Mutating a nanobody against a hydrogenase expression/formation protein

The target was the hydrogenase expression/formation protein from Caldimicrobium thiodismutans.

Target sequence: MAKVLILGLGNILLRDEGLGVKLLQELEKEFLFPEEVILHDGGTGAFFLLPYLFSAEKVIIIDAVKSGNSPGTILFEPLSALPRDTLEKISLHEIGLPDLLRILEFAGKNFEEIFLAGIEPKNLEVGLELSEEVKRAIPELKEKILSLLKEWGISFQRVSKAP

Starting nanobody sequence: QVQLQESGGGLVQPGGSLRLSCAASGSIGDLYDMGWYRQAPGKQREPVAISKSDGDLLYAEPVKGRFTISRDNAQNKVYLQMNSLKPEDTAVYYCWLRNNNSPFSSWGQGTQVTVSS

Predicted structure:
Amino acid sequence: MAKVLILGLGNILLRDEGLGVKLLQELEKEFLFPEEVILHDGGTGAFFLLPYLFSAEKVIIIDAVKSGNSPGTILFEPLSALPRDTLEKISLHEIGLPDLLRILEFAGKNFEEIFLAGIEPKNLEVGLELSEEVKRAIPELKEKILSLLKEWGISFQRVSKAP
Amino acid sequence: QVQLQESGGGLVQPGGSLRLSCAASGSIGDLYDMGWYRQAPGKQREPVAISKSDGDLLYAEPVKGRFTISRDNAQNKVYLQMNSLKPEDTAVYYCWLRNNNSPFSSWGQGTQVTVSS
Repeated sequence: MAKVLILGLGNILLRDEGLGVKLLQELEKEFLFPEEVILHDGGTGAFFLLPYLFSAEKVIIIDAVKSGNSPGTILFEPLSALPRDTLEKISLHEIGLPDLLRILEFAGKNFEEIFLAGIEPKNLEVGLELSEEVKRAIPELKEKILSLLKEWGISFQRVSKAP
Repeated sequence: QVQLQESGGGLVQPGGSLRLSCAASGSIGDLYDMGWYRQAPGKQREPVAISKSDGDLLYAEPVKGRFTISRDNAQNKVYLQMNSLKPEDTAVYYCWLRNNNSPFSSWGQGTQVTVSS
């Protein structure tokens, strides 16, 4: 079976920039996924992503992405359909995503599919709370992620916390 | 490298109970999830119960209320108490561990659980 990586990016201390990590945490608490699915809190550190990216054939990147749309707008696309300017705005420090992907390609790594699951942020100031616009968009983005997993043949189930 | 050793499988009648245990050894790391998967004949391996590094306990719907996972962090052990067993629970049960800093899982050899009259 193809290994799937669901990667939450961003800084939870900068309000909407934390949405990728926060949605990842919701997925971890709400569902049990099969062994081939890895949910990873990537923060903003590109160096630590390499083992996860090398291990995966299909990837979903959850992140706050400024693309010039109104706050709360969902961007759910394969990376190949996105302009370079959008790819450069994915929440990675040290190097940008296009350069990281070039390093992986040089090392012989190719992906079957790689998607951006993004929301346009409203507020990136210091703070822990997501904006209302982003909060309202999260349920729809979550459903798009789950639908893509189903399309990929991934069987998962809703979690029951113990009595 | 992490090694996982399971024990406690066997043959039991419907309605019976079994207790599985698993001990982890080797280079485990500080923060890890640990738990149980199972594989019935002709089916894919599926999660049963997971004890997360933060203390959360997660259960698959078919086992909720019947199975209880518990964990001994000091000894790096996990247990699965299986009550009210049904024939549908017949499977090889695998101990599983993943360090929070690694994309790779470690697996035990598996222990057979058979629920039959």

Every target-binder structure here was modelled, and the binding outcomes were predicted from those models rather than measured.

1. The first mutant combined p.Ser102Met and p.Pro103Phe, and its predicted binding was far weaker than that of the starting design, which remained the reference. Both residues sat in the binder's CDR3 loop. Ser102 had made a backbone hydrogen bond to target Tyr52, while Pro103 had nestled against target Pro51, Tyr52 and Ser55. The mutant could not be placed reliably on the target, so its contacts were unknown. Proline is compact and restricts the backbone, and losing it while enlarging two adjacent side chains may have spoiled the fit of the loop.

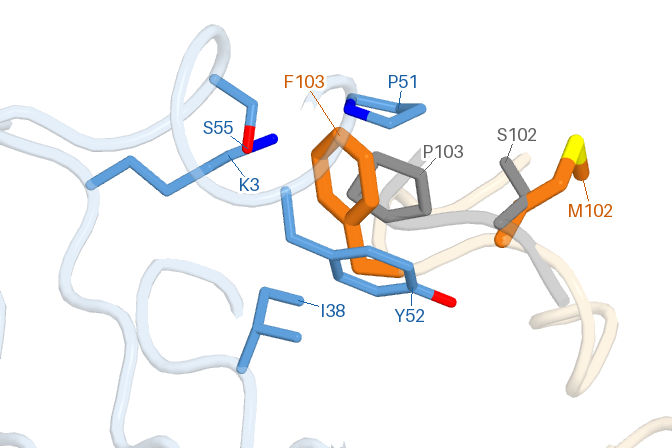
Binder mutations p.Ser102Met and p.Pro103Phe laid onto the reference pose, with old side chains in gray, new ones in orange, and target Lys3, Ile38, Pro51, Tyr52 and Ser55 in blue. Throughout, dashed lines are the polar contacts of just the one model drawn; the text follows the consensus of the predictions, so the two can differ.

2. Pairing p.Tyr59Trp with p.Pro103Thr gave a large predicted loss, and the reference stayed as it was. Binder Tyr59, in CDR2, had only grazed target Leu32, Val159, Ser160 and Ala162, whereas binder Pro103 had lain against the target helix bearing Tyr52. No dependable complex emerged. Threonine is much smaller than phenylalanine, so if position 103 was responsible both times, the missing proline ring would be a better explanation than bulk alone. The larger ring at 59 could also have contributed.

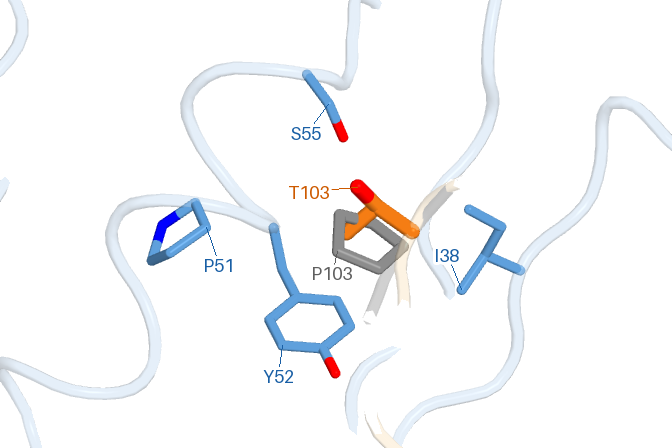
Binder mutation p.Pro103Thr beside target Ile38, Pro51, Tyr52 and Ser55.

3. The mutations p.Ile50Asn and p.Arg98Asp were expected to hurt badly, and neither was kept. In the reference, binder Ile50 in CDR2 rested on target Leu32, and binder Arg98 in CDR3 rested on target Ile38. The mutant's position on the target was uncertain. Both target side chains are hydrophobic, and they plausibly suited isoleucine and the long carbon stem of arginine better than a short amide or acid, which is costly to strip of water.

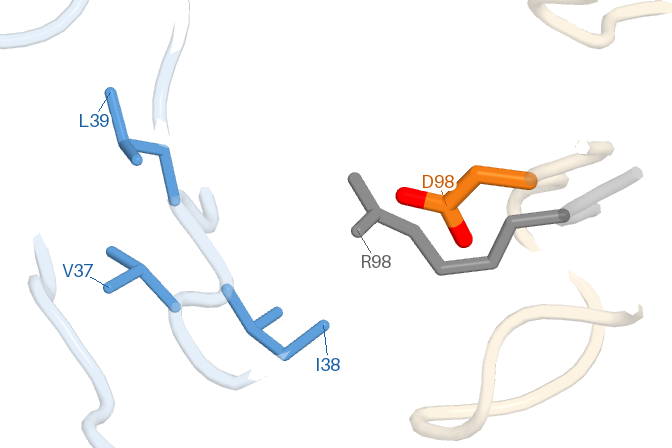
Binder mutation p.Arg98Asp with target Val37, Ile38 and Leu39.

4. With p.Tyr59Val and p.Phe104Glu, predicted binding was stronger, and this mutant became the reference. Binder Val59 brushed the same target residues as the tyrosine had. In CDR3, Phe104 had leaned on target Ser55, whereas Glu104 made only glancing contact with target Lys3, perhaps with some charge attraction. Elsewhere, binder Leu57 gained a backbone-to-backbone hydrogen bond with target Ala162, binder Pro62 settled against target Gln157, and binder Lys64 hydrogen-bonded to target Ser160. The salt bridge from binder Asp56 to target Lys29 was lost. A closer fit along the target's C-terminal stretch may explain the gain, though neither mutation could be credited alone.

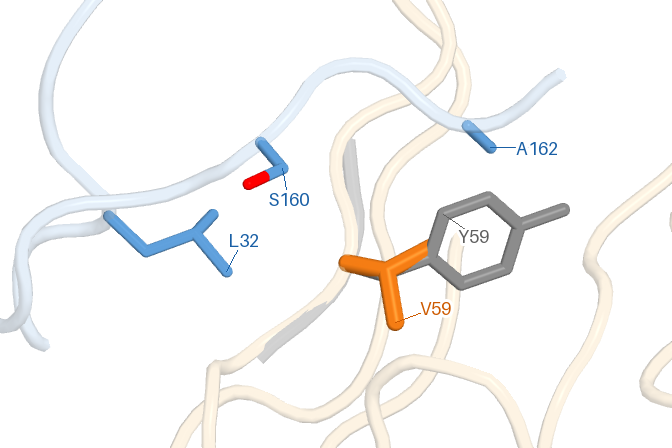
Binder mutation p.Tyr59Val near target Leu32, Ser160 and Ala162.

5. Adding p.Leu57Phe and p.Pro103Phe produced a large predicted loss, so mutant 4 remained the reference. The model offered no trustworthy arrangement of the two proteins. Binder Leu57, in CDR2, had bonded to target Ala162 through its backbone, which phenylalanine could in principle also do. Binder Pro103 had fitted against target Pro51, Tyr52 and Ser55. Its replacement had now accompanied a large loss with several different partners, suggesting that the proline mattered.

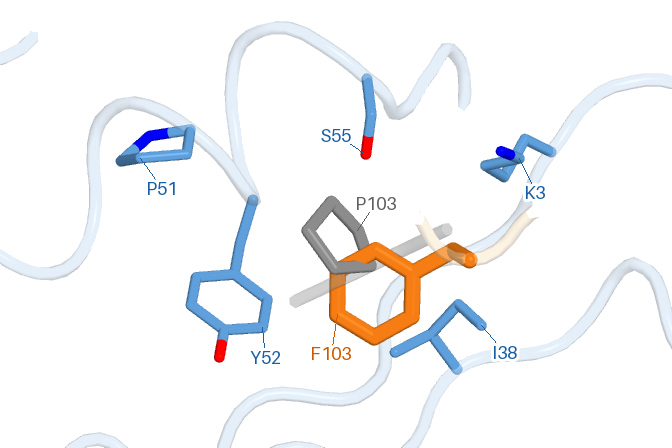
Binder mutation p.Pro103Phe among target Lys3, Ile38, Pro51, Tyr52 and Ser55.

6. The combination of p.Lys52Arg and p.Asn100Arg was expected to help, and both were carried into a new reference. In CDR2, binder Arg52 kept the lysine's salt bridge to target Glu28 and also lay against that residue. In CDR3, binder Arg100 retained the backbone hydrogen bond to target Tyr52 and added its own salt bridge to target Glu28. Arginine's reach and broad, positively charged tip probably let both loops engage the same acid. This apparently outweighed the lost packing of binder Pro62 on target Gln157 and of binder Arg98 on target Ile38.

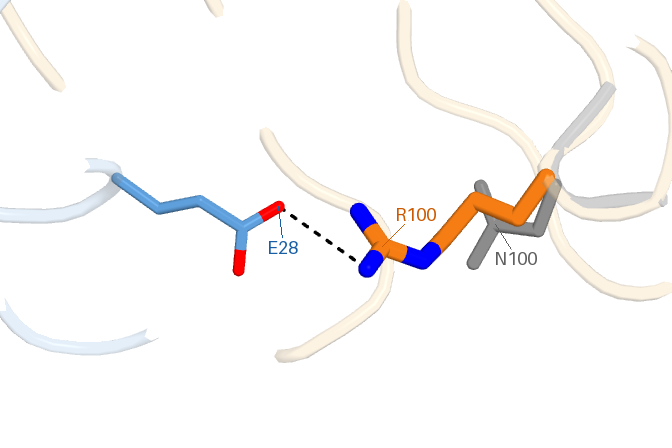
Binder mutation p.Asn100Arg and target Glu28.

7. Introducing p.Ile28Val and p.Asp54Asn brought a predicted gain, making this mutant the reference. Binder position 28, in CDR1, had no lasting target contact before or after. Binder Asp54, in CDR2, had skimmed target Lys29, and Asn54 made no consistent contact. In the binder's framework, Tyr37 gained a hydrogen bond to the backbone of target Phe33 and packing against target Pro34. However, the hydrogen bonds from binder Leu57 and Lys64 to target Ala162 and Ser160 disappeared, and binder Asp33 came close to the similarly charged target Glu28. The contacts did not clearly explain the gain, which may have been indirect.

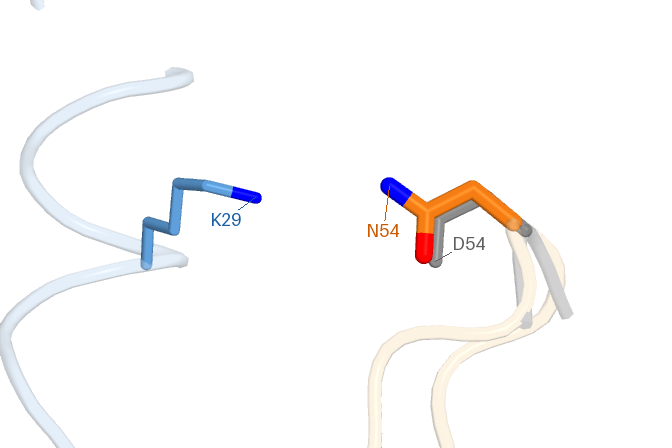
Binder mutation p.Asp54Asn and target Lys29.

8. Predicted binding became far weaker with p.Ile50Pro and p.Arg52Ile, and both were discarded. In the current reference, binder Arg52 lay against target Glu28 and hydrogen-bonded to its backbone, but Ile52 had no stable contact with the target. Binder Pro50 still met target Leu32, although proline lacks a backbone NH and may have strained its strand. Either change could have driven the loss. New hydrogen bonds from binder Glu61 and Lys64 to target Ser160 did not compensate.

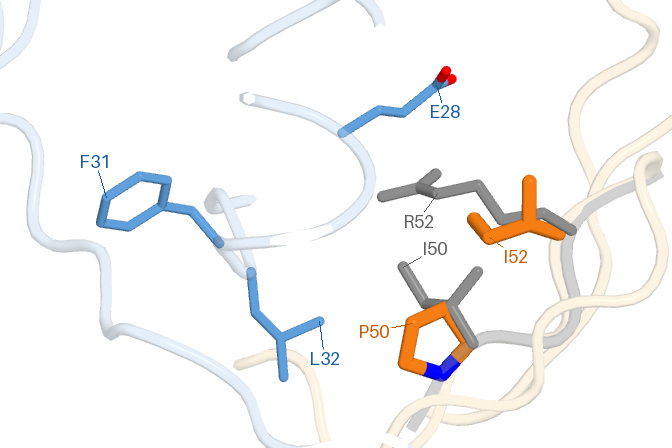
Binder mutations p.Ile50Pro and p.Arg52Ile with target Glu28, Phe31 and Leu32.

9. The mutant carrying p.Asp56Pro and p.Arg98Lys showed a predicted loss and was set aside. In CDR2, binder Pro56 pressed against target Lys29, which the aspartate had only grazed. Binder Lys98 lay on target Ile38, as Arg98 again did in this reference, so the local contacts offered little explanation. Farther away, binder Tyr37 lost its hold on target Phe33 and Pro34, and binder Glu46 lost a hydrogen bond to target Gln157. Those framework contacts may have mattered more than the hydrogen bonds that binder Leu57, Glu61 and Lys64 gained along the target's C-terminal stretch.

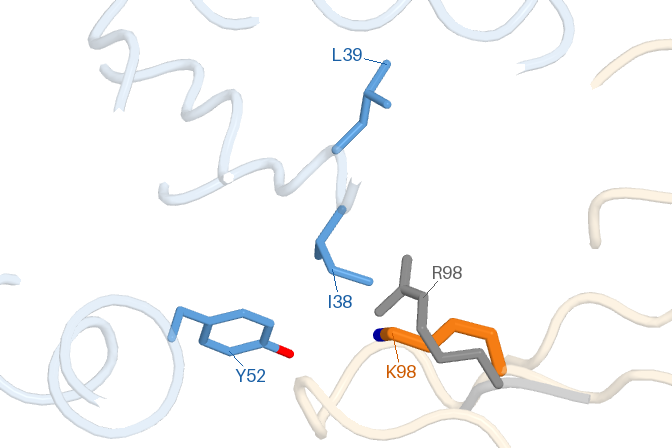
Binder mutation p.Arg98Lys beside target Ile38, Leu39 and Tyr52.

10. Together, p.Arg98Tyr and p.Arg100Ser were expected to hurt severely, leaving the reference unchanged. Binder Arg98 had contacted target Ile38, and binder Arg100 had supplied a salt bridge to target Glu28 and a backbone hydrogen bond to target Tyr52. The mutant had no convincing placement. Serine is short and neutral and could not replace that salt bridge, while a rigid tyrosine ring may have fitted poorly where a flexible chain had been.

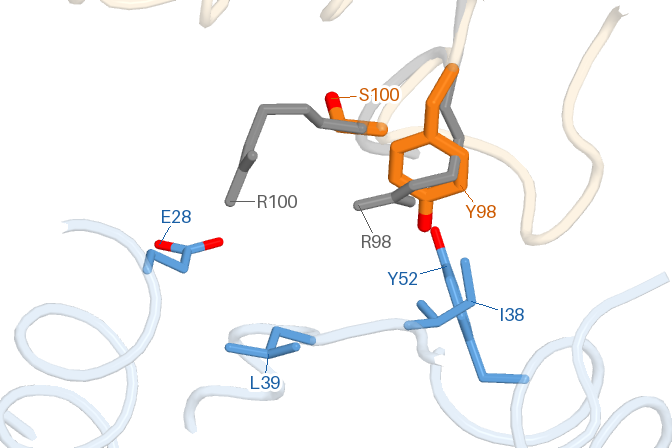
Binder mutations p.Arg98Tyr and p.Arg100Ser with target Glu28, Ile38, Leu39 and Tyr52.

11. For p.Leu58Phe with p.Pro103Ile, the result was a large predicted loss, and neither was retained. Binder Leu58, in CDR2, had touched both Leu32 and Val159 of the target. Phe58 kept Val159 but traded Leu32 for target Lys29 and Lys161. Binder Ile103 met target Ile38 and Tyr52, giving up the proline's contacts with Pro51 and Ser55. Binder Tyr37 also let go of target Phe33 and Pro34, and binder Arg45 lost its salt bridge to target Glu35. The larger side chains seemed to shift the interface, and gains near the target's C-terminus, including a salt bridge from binder Asp56 to target Lys161, did not make up for it.

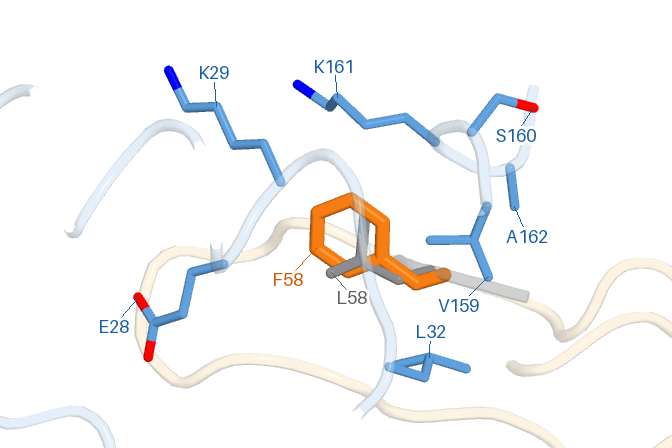
Binder mutation p.Leu58Phe among target Glu28, Lys29, Leu32 and Val159 through Ala162.

12. The mutations p.Val59Ile and p.Arg100Asp made predicted binding weaker, so mutant 7 stayed the reference. There, binder Val59 was hydrogen-bonded to target Ser160 through the backbone, whereas Ile59 merely brushed target Leu32 and Val159. Binder Asp100 kept the backbone bond to target Tyr52 but lost the salt bridge to target Glu28, as expected for a charge reversal. Binder Tyr37 lost its contacts with target Phe33 and Pro34 too. Together these losses probably outweighed any relief from binder Asp33 no longer sitting near target Glu28.

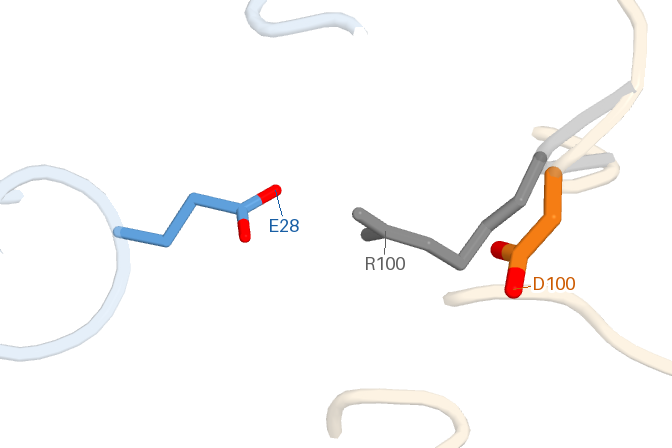
Binder mutation p.Arg100Asp and target Glu28.

13. Combining p.Ile50Thr with p.Arg100Glu left predicted binding far weaker, and the mutant was dropped. The smaller, more polar Thr50 of the binder scarcely reached target Leu32, against which isoleucine had packed. Binder Glu100 preserved the backbone bond to target Tyr52 but not the salt bridge to target Glu28. Binder Arg52 also lost its hydrogen bond to that glutamate's backbone, and binder Asp33 was no longer close to it. The loss was larger than with Asp100, possibly because the hydrophobic contact at position 50 was weakened as well.

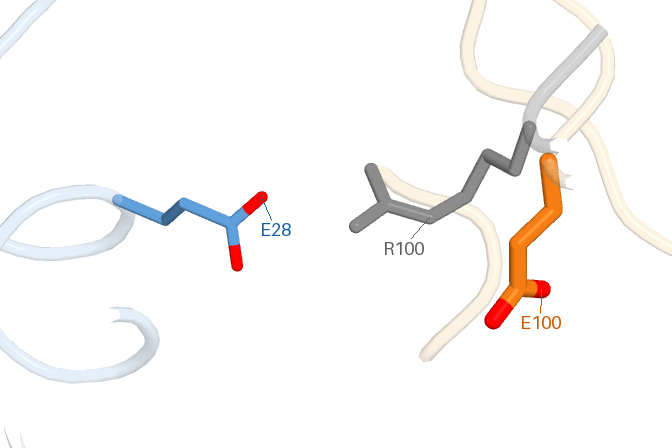
Binder mutation p.Arg100Glu and target Glu28.

14. The pair p.Leu58Lys and p.Arg98Asn was expected to hurt greatly and did not replace the reference. No reliable complex was obtained. Binder Leu58 had covered target Leu32 and Val159, and lysine would bring a charge to that nonpolar patch. Asparagine may also have been too short and polar to take over binder Arg98's contact with target Ile38.

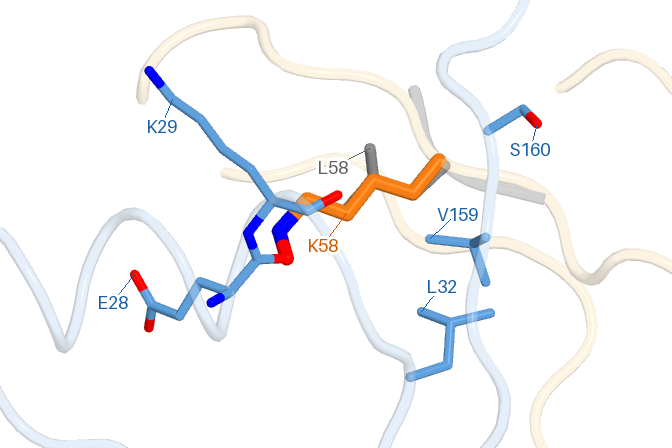
Binder mutation p.Leu58Lys near target Glu28, Lys29, Leu32, Val159 and Ser160.

15. A mutant with p.Arg52Ile and p.Arg98Tyr gave a large predicted loss and was not kept. It removed the binder arginines that had contacted target Glu28 and Ile38, respectively, and its orientation on the target could not be settled. Each mutation had already appeared in a large loss with a different partner. That pattern suggested both arginines were useful, although neither mutation was tested alone.

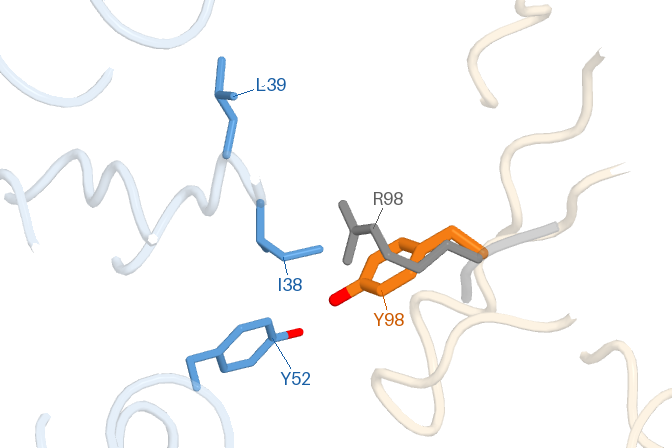
Binder mutation p.Arg98Tyr laid onto the reference pose, with target Ile38, Leu39 and Tyr52.

The best design overall was mutant 7, which carried p.Ile28Val, p.Lys52Arg, p.Asp54Asn, p.Tyr59Val, p.Asn100Arg and p.Phe104Glu. Its predicted binding was far stronger than that of the starting nanobody, and its interface was modelled with confidence.

Final nanobody sequence: QVQLQESGGGLVQPGGSLRLSCAASGSVGDLYDMGWYRQAPGKQREPVAISRSNGDLLVAEPVKGRFTISRDNAQNKVYLQMNSLKPEDTAVYYCWLRNRNSPESSWGQGTQVTVSS

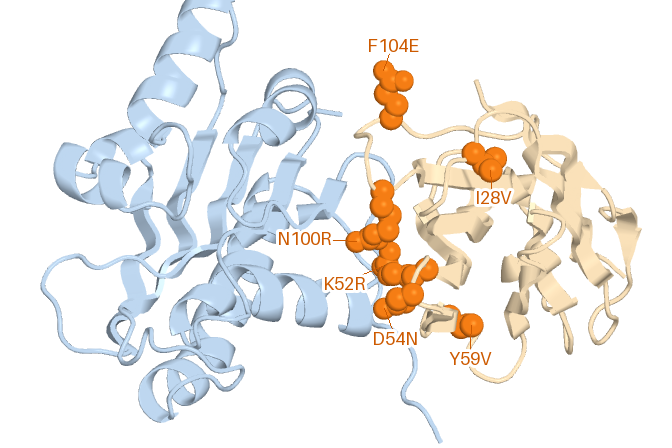
The whole final complex, with the target in pale blue, the binder in pale orange, and side chains that differ from the start as orange spheres.

For this target, the predictions favored long, positively charged side chains around target Glu28, with arginine at binder positions 52 and 100. They favored aliphatic packing on target Leu32 and Val159, supplied by binder Ile50 and Leu58. In CDR3, they favored Arg98 against target Ile38 and the compact Pro103 against target Pro51, Tyr52 and Ser55, supported by backbone hydrogen bonds from binder positions 100 and 102.

The favored interface also extended into the framework. Binder Tyr37, Arg45, Pro47 and Trp107 held the target loop from Leu32 to Glu35, with Arg45 pairing with the acid. Binder Glu46, Val59 through Pro62, and Lys64 lined target Gln157 through Ser160, partly through backbone hydrogen bonds.

Because the mutations came in pairs, preferences at single positions remain inferences. On the binder, the predictions argued against acids or serine at 100, isoleucine at 52, polar residues or proline at 50, lysine or phenylalanine at 58, and every replacement tried for Arg98 or Pro103. Extra hydrogen bonds to the target's C-terminal stretch repeatedly failed to offset losses elsewhere, so the predictions favored preserving the charge pairing and close packing first.